Fitting a minibinder to a surface of tyrosines and charges

Tyrosine makes a demanding partner: its ring favors greasy company, while its hydroxyl wants a hydrogen bond. The site in question, on a HEAT repeat domain-containing protein from Stenotrophomonas, mixes tyrosines with prolines, arginines and acidic residues. A binder has to cover the nonpolar patches without stranding the polar groups between them.

The target sequence is: MLDVPAHLRDIATDLQHRLRRIEATPHPNLAQHQIQLDGEALRFPCRLYADGTRLMRLASSLQGDARLLCLCVATRHPDGHLRQHALETLGAASAPWVLAFHLALLGEYVEEIAVAVEQQAQQIGPAAYLPLVRANPAFVDRCIQRAASYWDAYYRSRHPTLRTFPAHRLLLQLRSASRGP

The 65-residue starting binder is: DRRRYLRAIYDAVLDELLFRGLVRADSPDMKLGDYRVTVRGKRIYLQDRNGETTVLPRPRRRRWR

Predicted complex (target, then binder):
């Protein structure tokens, strides 16, 4: 289920209806991310178990904010290749509710996706993330903890120190900048 | 139907472990659907509402999941 800012409510209602028609398998206890956006909550599932081909076809058929929201939702798909492609297709779109999905991706373990987020953050400008990071310190801290766990389990050989692990590096950079002097 | 539901539980356990960062560590008790779930070492213990326990292998990381 999606909870979105008011200006997206009709778009999200229609999108949720369409997503129910392409859901591959019902899953119990879908964990959700909750992110605060300037006085409004954004809620979206940690994973969406929709058919990937149909999901991306749906995104391609939409325009404007409906397309952006569908691509954001596609970043919740269990196929990491699809998640990376959805992120890349979002391009430089930088509305705070889009950037919330970038933060969620930094809490995931596929290194290549975190590198893609770094590239988008460079293109958009890291300052764009700071209001979101300031509003969501607990969410950011959980993402940092997850990144350290994934590094320890899977990436020590490629990254002998945690400091060079992309998701952790970017999250610490953003958190540090958000705290200011 | 039961087999499909158990597969969905197994997928949910995999994702829950990942989102908690518990890639190789033991888990606390978790509730996923009607199951009480614990992960110890290389095994998952699923206790249903009747108290019966099913033991499954711990989910292996899939590189692009």
């Amino acid at each position: 289920m999606l909870d979105v800012p008011a200006h997206l409510r009709d778009i999200a209602t229609d999108l949720q209806h369409r997503l129910r028609r392409i859901e591959a398998t019902p899953h119990p206890n879908l964990a959700q991310h909750q992110i605060q956006l300037d006085g409004e909550a954004l809620r979206f599932p940690c994973r969406l178990y929709a058919d990937g081909t149909r999901l991306m076809r749906l995104a391609s058929s939409l325009q404007g904010d409906a397309r952006l929201l569908c691509l954001c939702v596609a970043t919740r798909h269990p196929d990491g290749h699809l998640r990376q492609h959805a992120l890349e297709t979002l391009g430089a779109a930088s509305a705070p509710w889009v950037l919330a999905f970038h933060l969620a991706l930094l809490g995931e373990y596929v290194e290549e996706i975190a590198v893609a987020v770094e590239q988008q953050a460079q293109q958009i400008g890291p300052a764009a993330y700071l209001p979101l990071v300031r509003a969501n310190p607990a969410f950011v801290d959980r993402c940092i903890q997850r990144a350290a766990s994934y590094w320890d389990a899977y990436y020590r050989s490629r990254h002998p120190t945690l400091r060079t692990f992309p998701a952790h590096r970017l999250l610490l950079q953003l958190r540090s900048a958000s705290r200011g002097p | 139907d039961r087999r499909r539901y158990l597969r969905a539980i197994y997928d949910a356990v995999l994702d829950e472990l990942l989102f908690r960062g518990l890639v190789r560590a033991d888990s606390p008790d978790m509730k996923l659907g009607d199951y009480r779930v614990t992960v110890r070492g290389k095994r998952i213990y699923l206790q249903d509402r009747n108290g019966e326990t099913t033991v499954l292998p711990r989910p292996r990381r899939r590189r692009w999941r």

The binder meets the target mainly through its first helix, the loop that follows and an arginine-rich tail. All structures and binding effects here are computed, with none measured. Each mutant is compared with the parent sequence, meaning the best design so far.

First, D11L/V23Q/R63P is examined, and predicted binding is enhanced. On the binder's helix, Asp11 only grazes the target, whereas Leu11 packs against target Pro78. In the loop, Gln23 keeps valine's contacts with target Ala153 and Tyr154, gives up Tyr150 and hydrogen bonds to Ser149. Pro63 forfeits the tail's salt bridge from that position to target Glu112. The whole binder also shifts, bringing its Tyr5 against target Ala24 and Pro26, so no single mutation can take the credit. This mutant becomes the parent sequence.

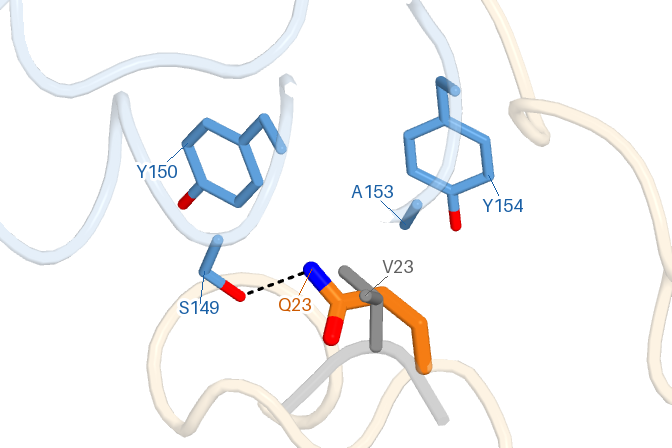
V23Q beside target Ser149, Tyr150, Ala153 and Tyr154, with the old side chain gray, the new one orange and target residues blue. Each close-up shows one of several predicted models, with close polar atoms joined by dashes; the text goes by what most predictions agree on, which may be fewer bonds.

Should L18K/D34E/R65K be made, recognition of the target is predicted to deteriorate sharply. The mutant has no reliable bound arrangement, so only the old contacts offer clues. Binder Leu18 lies against target Tyr109, Tyr150 and Tyr154, Asp34 against Pro26, and Arg65 against His81, Val110 and Glu112. Three separate patches change at once, leaving the cause open.

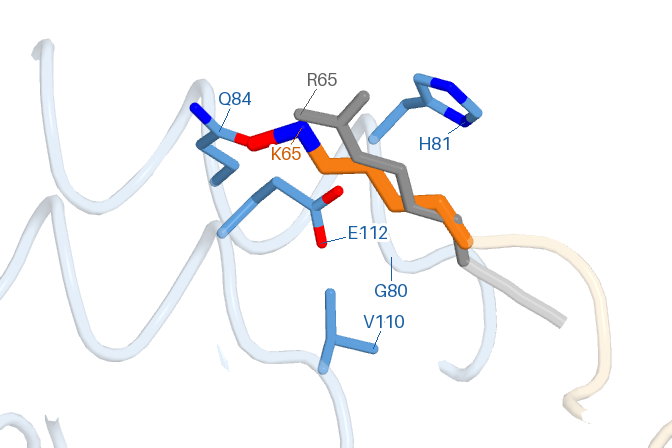
R65K near target Gly80, His81, Gln84, Val110 and Glu112.

With I9L/L11K/G21P, the binder may well bind much less avidly, and the model cannot place it with confidence. Binder Ile9 and Leu11 rest on target Pro28 and Pro78, respectively, and lysine would bring a charge to the latter nonpolar contact. Binder Gly21 hardly reaches the target, but proline could distort its loop by restricting the backbone.

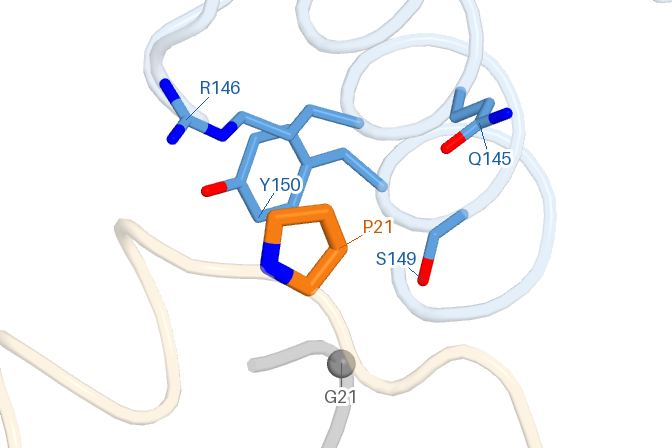
G21P near target Gln145, Arg146, Ser149 and Tyr150.

Next comes A12I/G33M/R62L, which greatly diminishes predicted binding and leaves no dependable complex. Binder Ala12 sits against target Tyr49, and Gly33 makes a backbone hydrogen bond with target Pro28, so larger residues might crowd either spot. In the tail, leucine cannot reproduce Arg62's salt bridge to target Glu112 or its hydrogen bond to Tyr155.

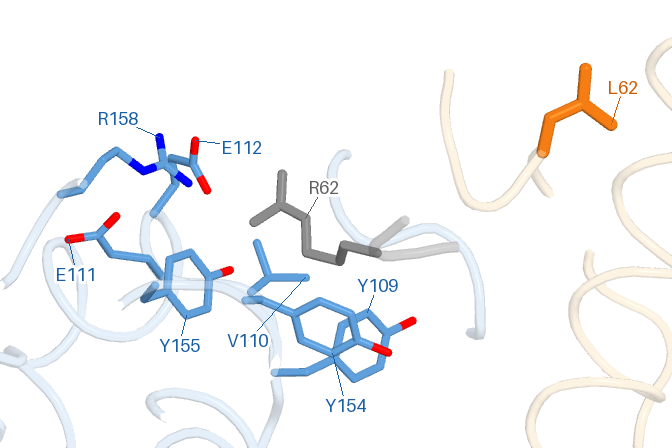
R62L overlaid on the parent pose, near target Tyr109, Glu112, Tyr154, Tyr155 and Arg158.

Should D15E/R62K/R65K be made, modelled recognition falls steeply. Every charge is preserved, yet no convincing pose emerges. Binder Asp15 forms a salt bridge with target Arg47, and Arg62 one with target Glu112. Glutamate reaches farther than aspartate, and lysine lacks arginine's flat, multi-donor tip, so geometry may matter at one or more of the mutated positions.

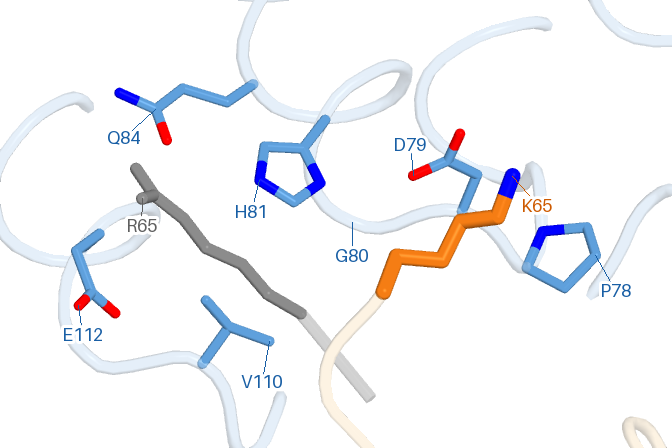
R65K overlaid on the parent pose, near target Gly80, His81, Gln84, Val110 and Glu112.

With L18F alone, the binder is expected to bind less avidly. Phe18 still packs on target Tyr109 and Tyr154 and adds a hydrogen bond involving the backbone with Tyr154, but it loses leucine's contact with Tyr150. Binder Arg62 also comes away from target Tyr154. The rigid ring may simply be too bulky for this tyrosine cluster.

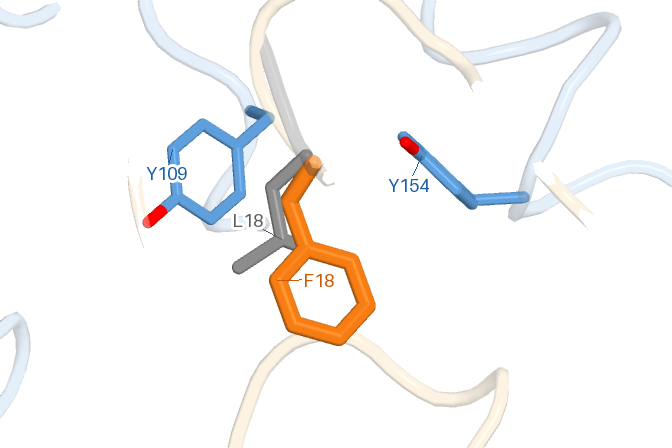
L18F between target Tyr109 and Tyr154, with the old binder overlaid on the new pose.

Here W64R is examined, and computed binding is diminished. The tail's Trp64 packs on target Asp79, whereas arginine makes a backbone hydrogen bond with target Tyr109. Far away, binder Asp15 and Phe19 gain contacts, but Tyr5 lets go of target Ala24 and Pro26, and Ala8 of target Tyr49. The broad indole ring may help seat the whole binder.

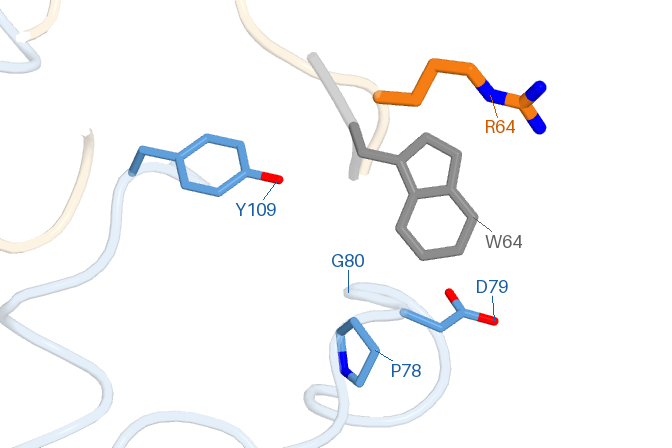
W64R near target Pro78, Asp79, Gly80 and Tyr109.

Should D34M be made, predicted recognition deteriorates drastically, with no trustworthy pose remaining. Binder Asp34 packs against target Pro26, a contact that would seem to suit methionine, so the interface does not explain the result. Aspartate might instead support the shape of its own loop, next to Gly33.

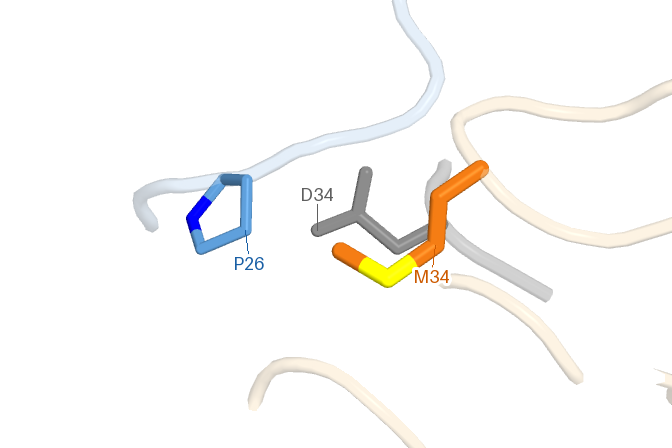
D34M beside target Pro26.

With L18T/Q23W/R24A, the binder may well bind far less avidly, and its placement becomes uncertain. Threonine shortens the side chain facing the target's tyrosine cluster, while tryptophan replaces Gln23's hydrogen-bonding amide, the partner of target Ser149, with a large ring. Binder Arg24 only brushes target Ala153, making the other mutations likelier suspects.

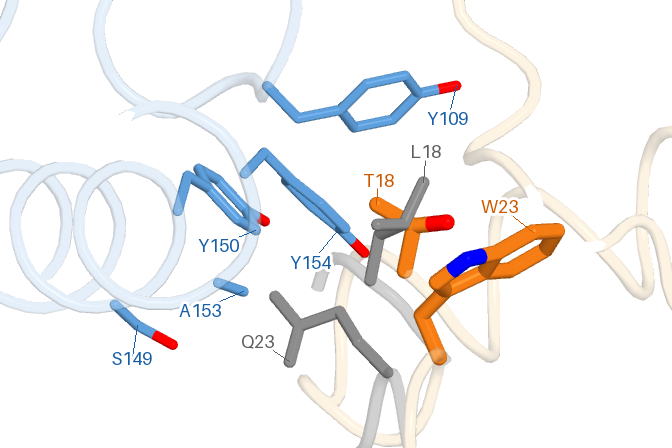
L18T and Q23W among target Tyr109, Ser149, Tyr150, Ala153 and Tyr154.

Turning to Y5F/L18F/P63Y, predicted binding is severely diminished, and no credible complex forms. Binder Tyr5 lies along target Ala24, Thr25 and Pro26 and hydrogen bonds to the Pro26 backbone, which phenylalanine's side chain cannot do. That loss may compound the cost already seen for L18F, although the bulkier Tyr63 in the tail could also contribute.

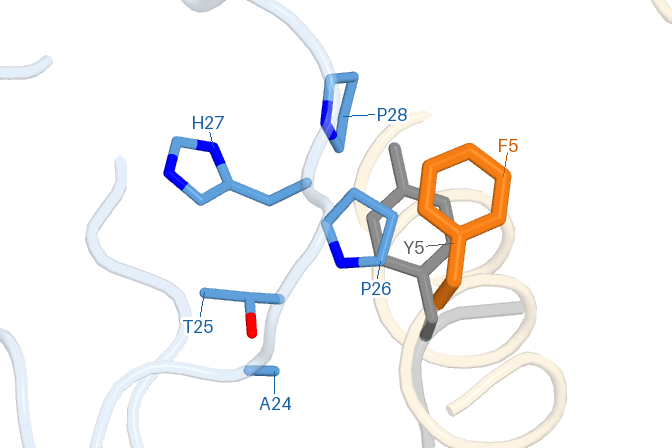
Y5F along the target loop from Ala24 to Pro28.

Should A12W/D15E/L18F be made, recognition is expected to worsen greatly. The model finds no secure fit after enlarging these residues on one face of the binder's helix. Ala12 already touches target Tyr49 with just a methyl group, and Asp15 already reaches target Arg47, so crowding is plausible on top of the L18F penalty.

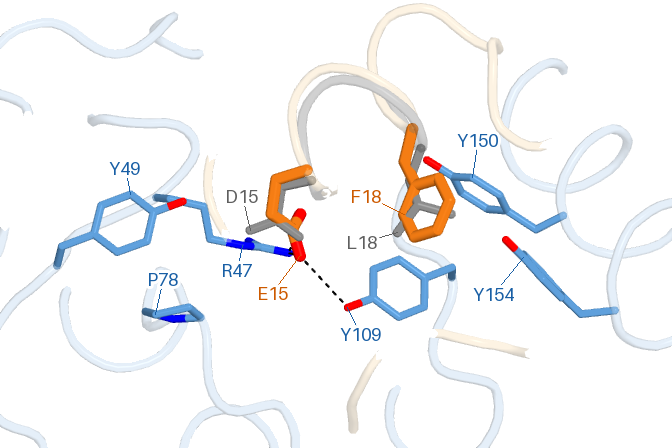
L18F and D15E near target Arg47, Tyr49, Tyr109, Tyr150 and Tyr154.

With D15Q/F19Q/R61F, modelled binding is far less avid, and the pose is unresolved. Neutral Gln15 cannot keep the salt bridge to target Arg47, and Gln19 removes the aromatic ring that lies against target Arg146. Both changes plausibly weaken the helix's hold on these arginines. The tail's Arg61 has only a glancing contact with target Tyr154 to lose.

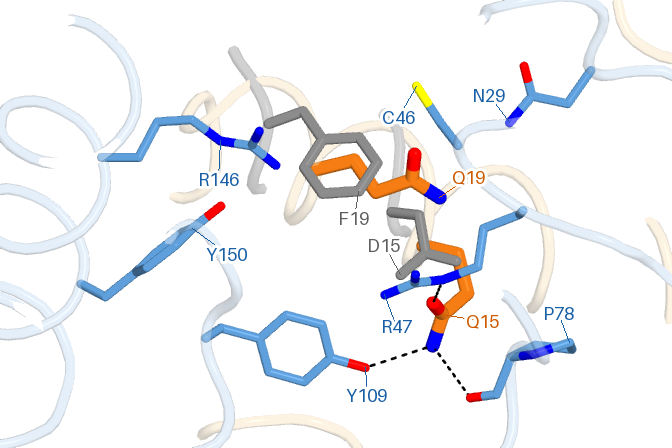
D15Q and F19Q near target Cys46, Arg47, Tyr109 and Arg146.

Here F19L/D34S/R65K is examined, and computed binding is heavily diminished, with no well-defined complex. Leucine offers target Arg146 less flat surface than Phe19 does, and the tail's contacts through Arg65 are also at stake. The mutant again replaces binder Asp34, a position already shown to be sensitive.

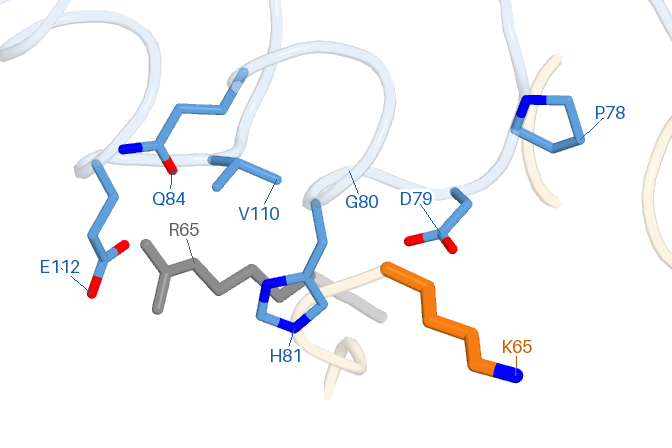
R65K near target Asp79, Gly80, His81, Gln84 and Glu112.

Should R65K be made by itself, recognition is predicted to improve. Arg65 has backbone hydrogen bonds with target Gly80 and His81, a hydrogen bond to Gln84 and packing around Val110, yet Lys65 keeps no lasting contact. Elsewhere, binder Leu18 loses target Tyr150, while Phe19 gains Arg47 and Tyr109, and Arg62 packs on Tyr155. Releasing the tail's tip may let the rest settle better. The earlier losses involving R65K therefore probably arose from its companion mutations. This is the new parent sequence.

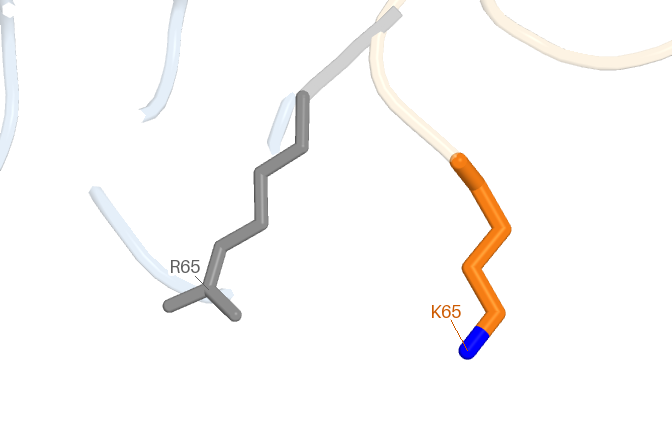
R65K with the old binder overlaid on the new pose and no target residue near enough to draw.

With I9F/L11I/L18V, the binder may well bind much less avidly, and the prediction settles on no clear pose. Binder Ile9 covers target Pro28, Leu11 covers Pro78, and Leu18 lies against Tyr109 and Tyr154. All the replacements remain hydrophobic, which points to shape, or perhaps to the poorer helix-forming tendency of beta-branched isoleucine and valine.

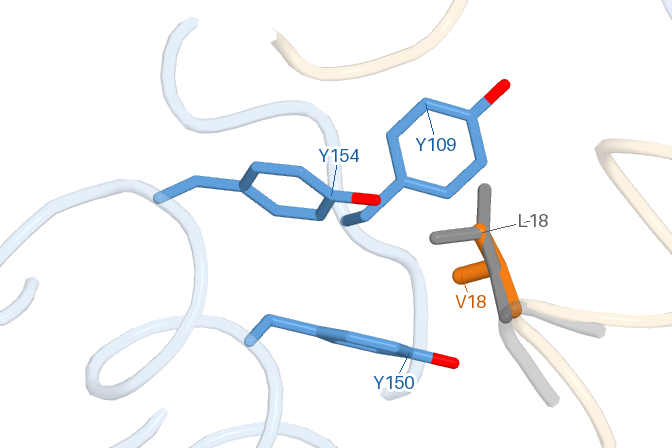
L18V among target Tyr109, Tyr150 and Tyr154.

Here A8I/L18D/L32V is examined, and predicted binding is enhanced. Binder Ala8 touches only target Tyr49, whereas Ile8 also reaches Ala24 and Pro28. Val32, on a binder strand, largely withdraws from Pro28 and Asn29, and binder Ala12 now meets Pro28. Asp18 keeps leucine's contacts with target Tyr109 and Tyr154, recovers Tyr150 and hydrogen bonds to Tyr154. A compact carboxylate could suit tyrosines by satisfying a hydroxyl, though its share of the gain cannot be separated. All three mutations are kept.

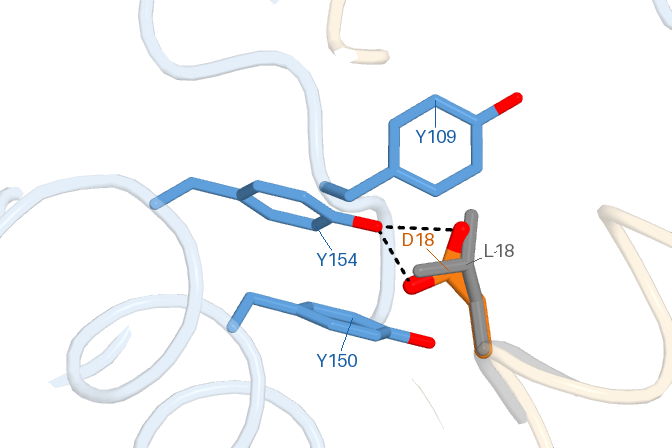
L18D among target Tyr109, Tyr150 and Tyr154.

That mutant is the best design overall, with a confidently modelled interface and far better predicted binding than the starting binder. It carries A8I/L11-to-leucine as D11L together with L18D/V23Q/L32V/R63P/R65K.

Its sequence is: DRRRYLRIIYLAVLDELDFRGLQRADSPDMKVGDYRVTVRGKRIYLQDRNGETTVLPRPRRRPWK

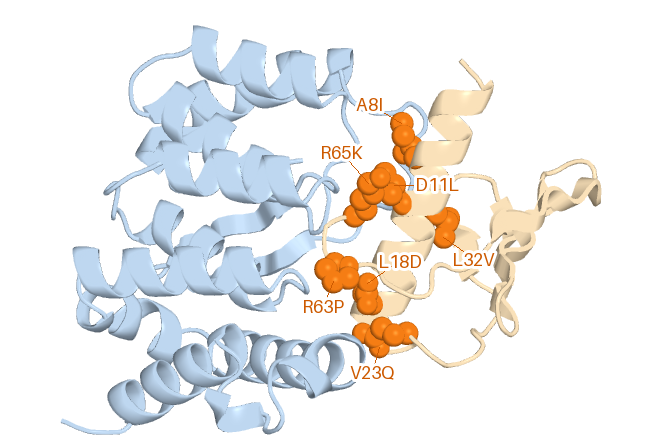
The final complex, with the target pale blue, the binder pale orange and side chains that differ from the start as orange spheres.

The predictions favor a helix that changes chemistry along its length. At its start, binder Tyr5 supplies a ring and a hydrogen bond for target Pro26, while Ile8, Ile9 and a small Ala12 cover the nonpolar patch around target Pro28 and Tyr49. Farther along, a short acid at binder position 15 pairs with target Arg47, and aromatic Phe19 lies against Arg47 and Arg146. Binder Asp18 and Gln23 combine packing with hydrogen bonds, to target Tyr154 and Ser149 respectively. Binder Gly33 holds target Pro28 through its backbone. In the tail, Arg62 engages target Tyr109 and Tyr154, and Trp64 covers Gly80, His81, Val110 and Glu112, while position 65 does better as a free lysine than as an engaged arginine.

The clearest things to avoid, each tested alone, are phenylalanine at binder position 18, arginine at 64 and methionine at 34. Enlarging Ala12 or replacing Asp15, Phe19 or Arg62 also looks risky, though that evidence comes only from combined mutations. Keeping a residue's charge or greasiness is no guarantee here, and the models appear to favor side chains whose length and shape fit as well.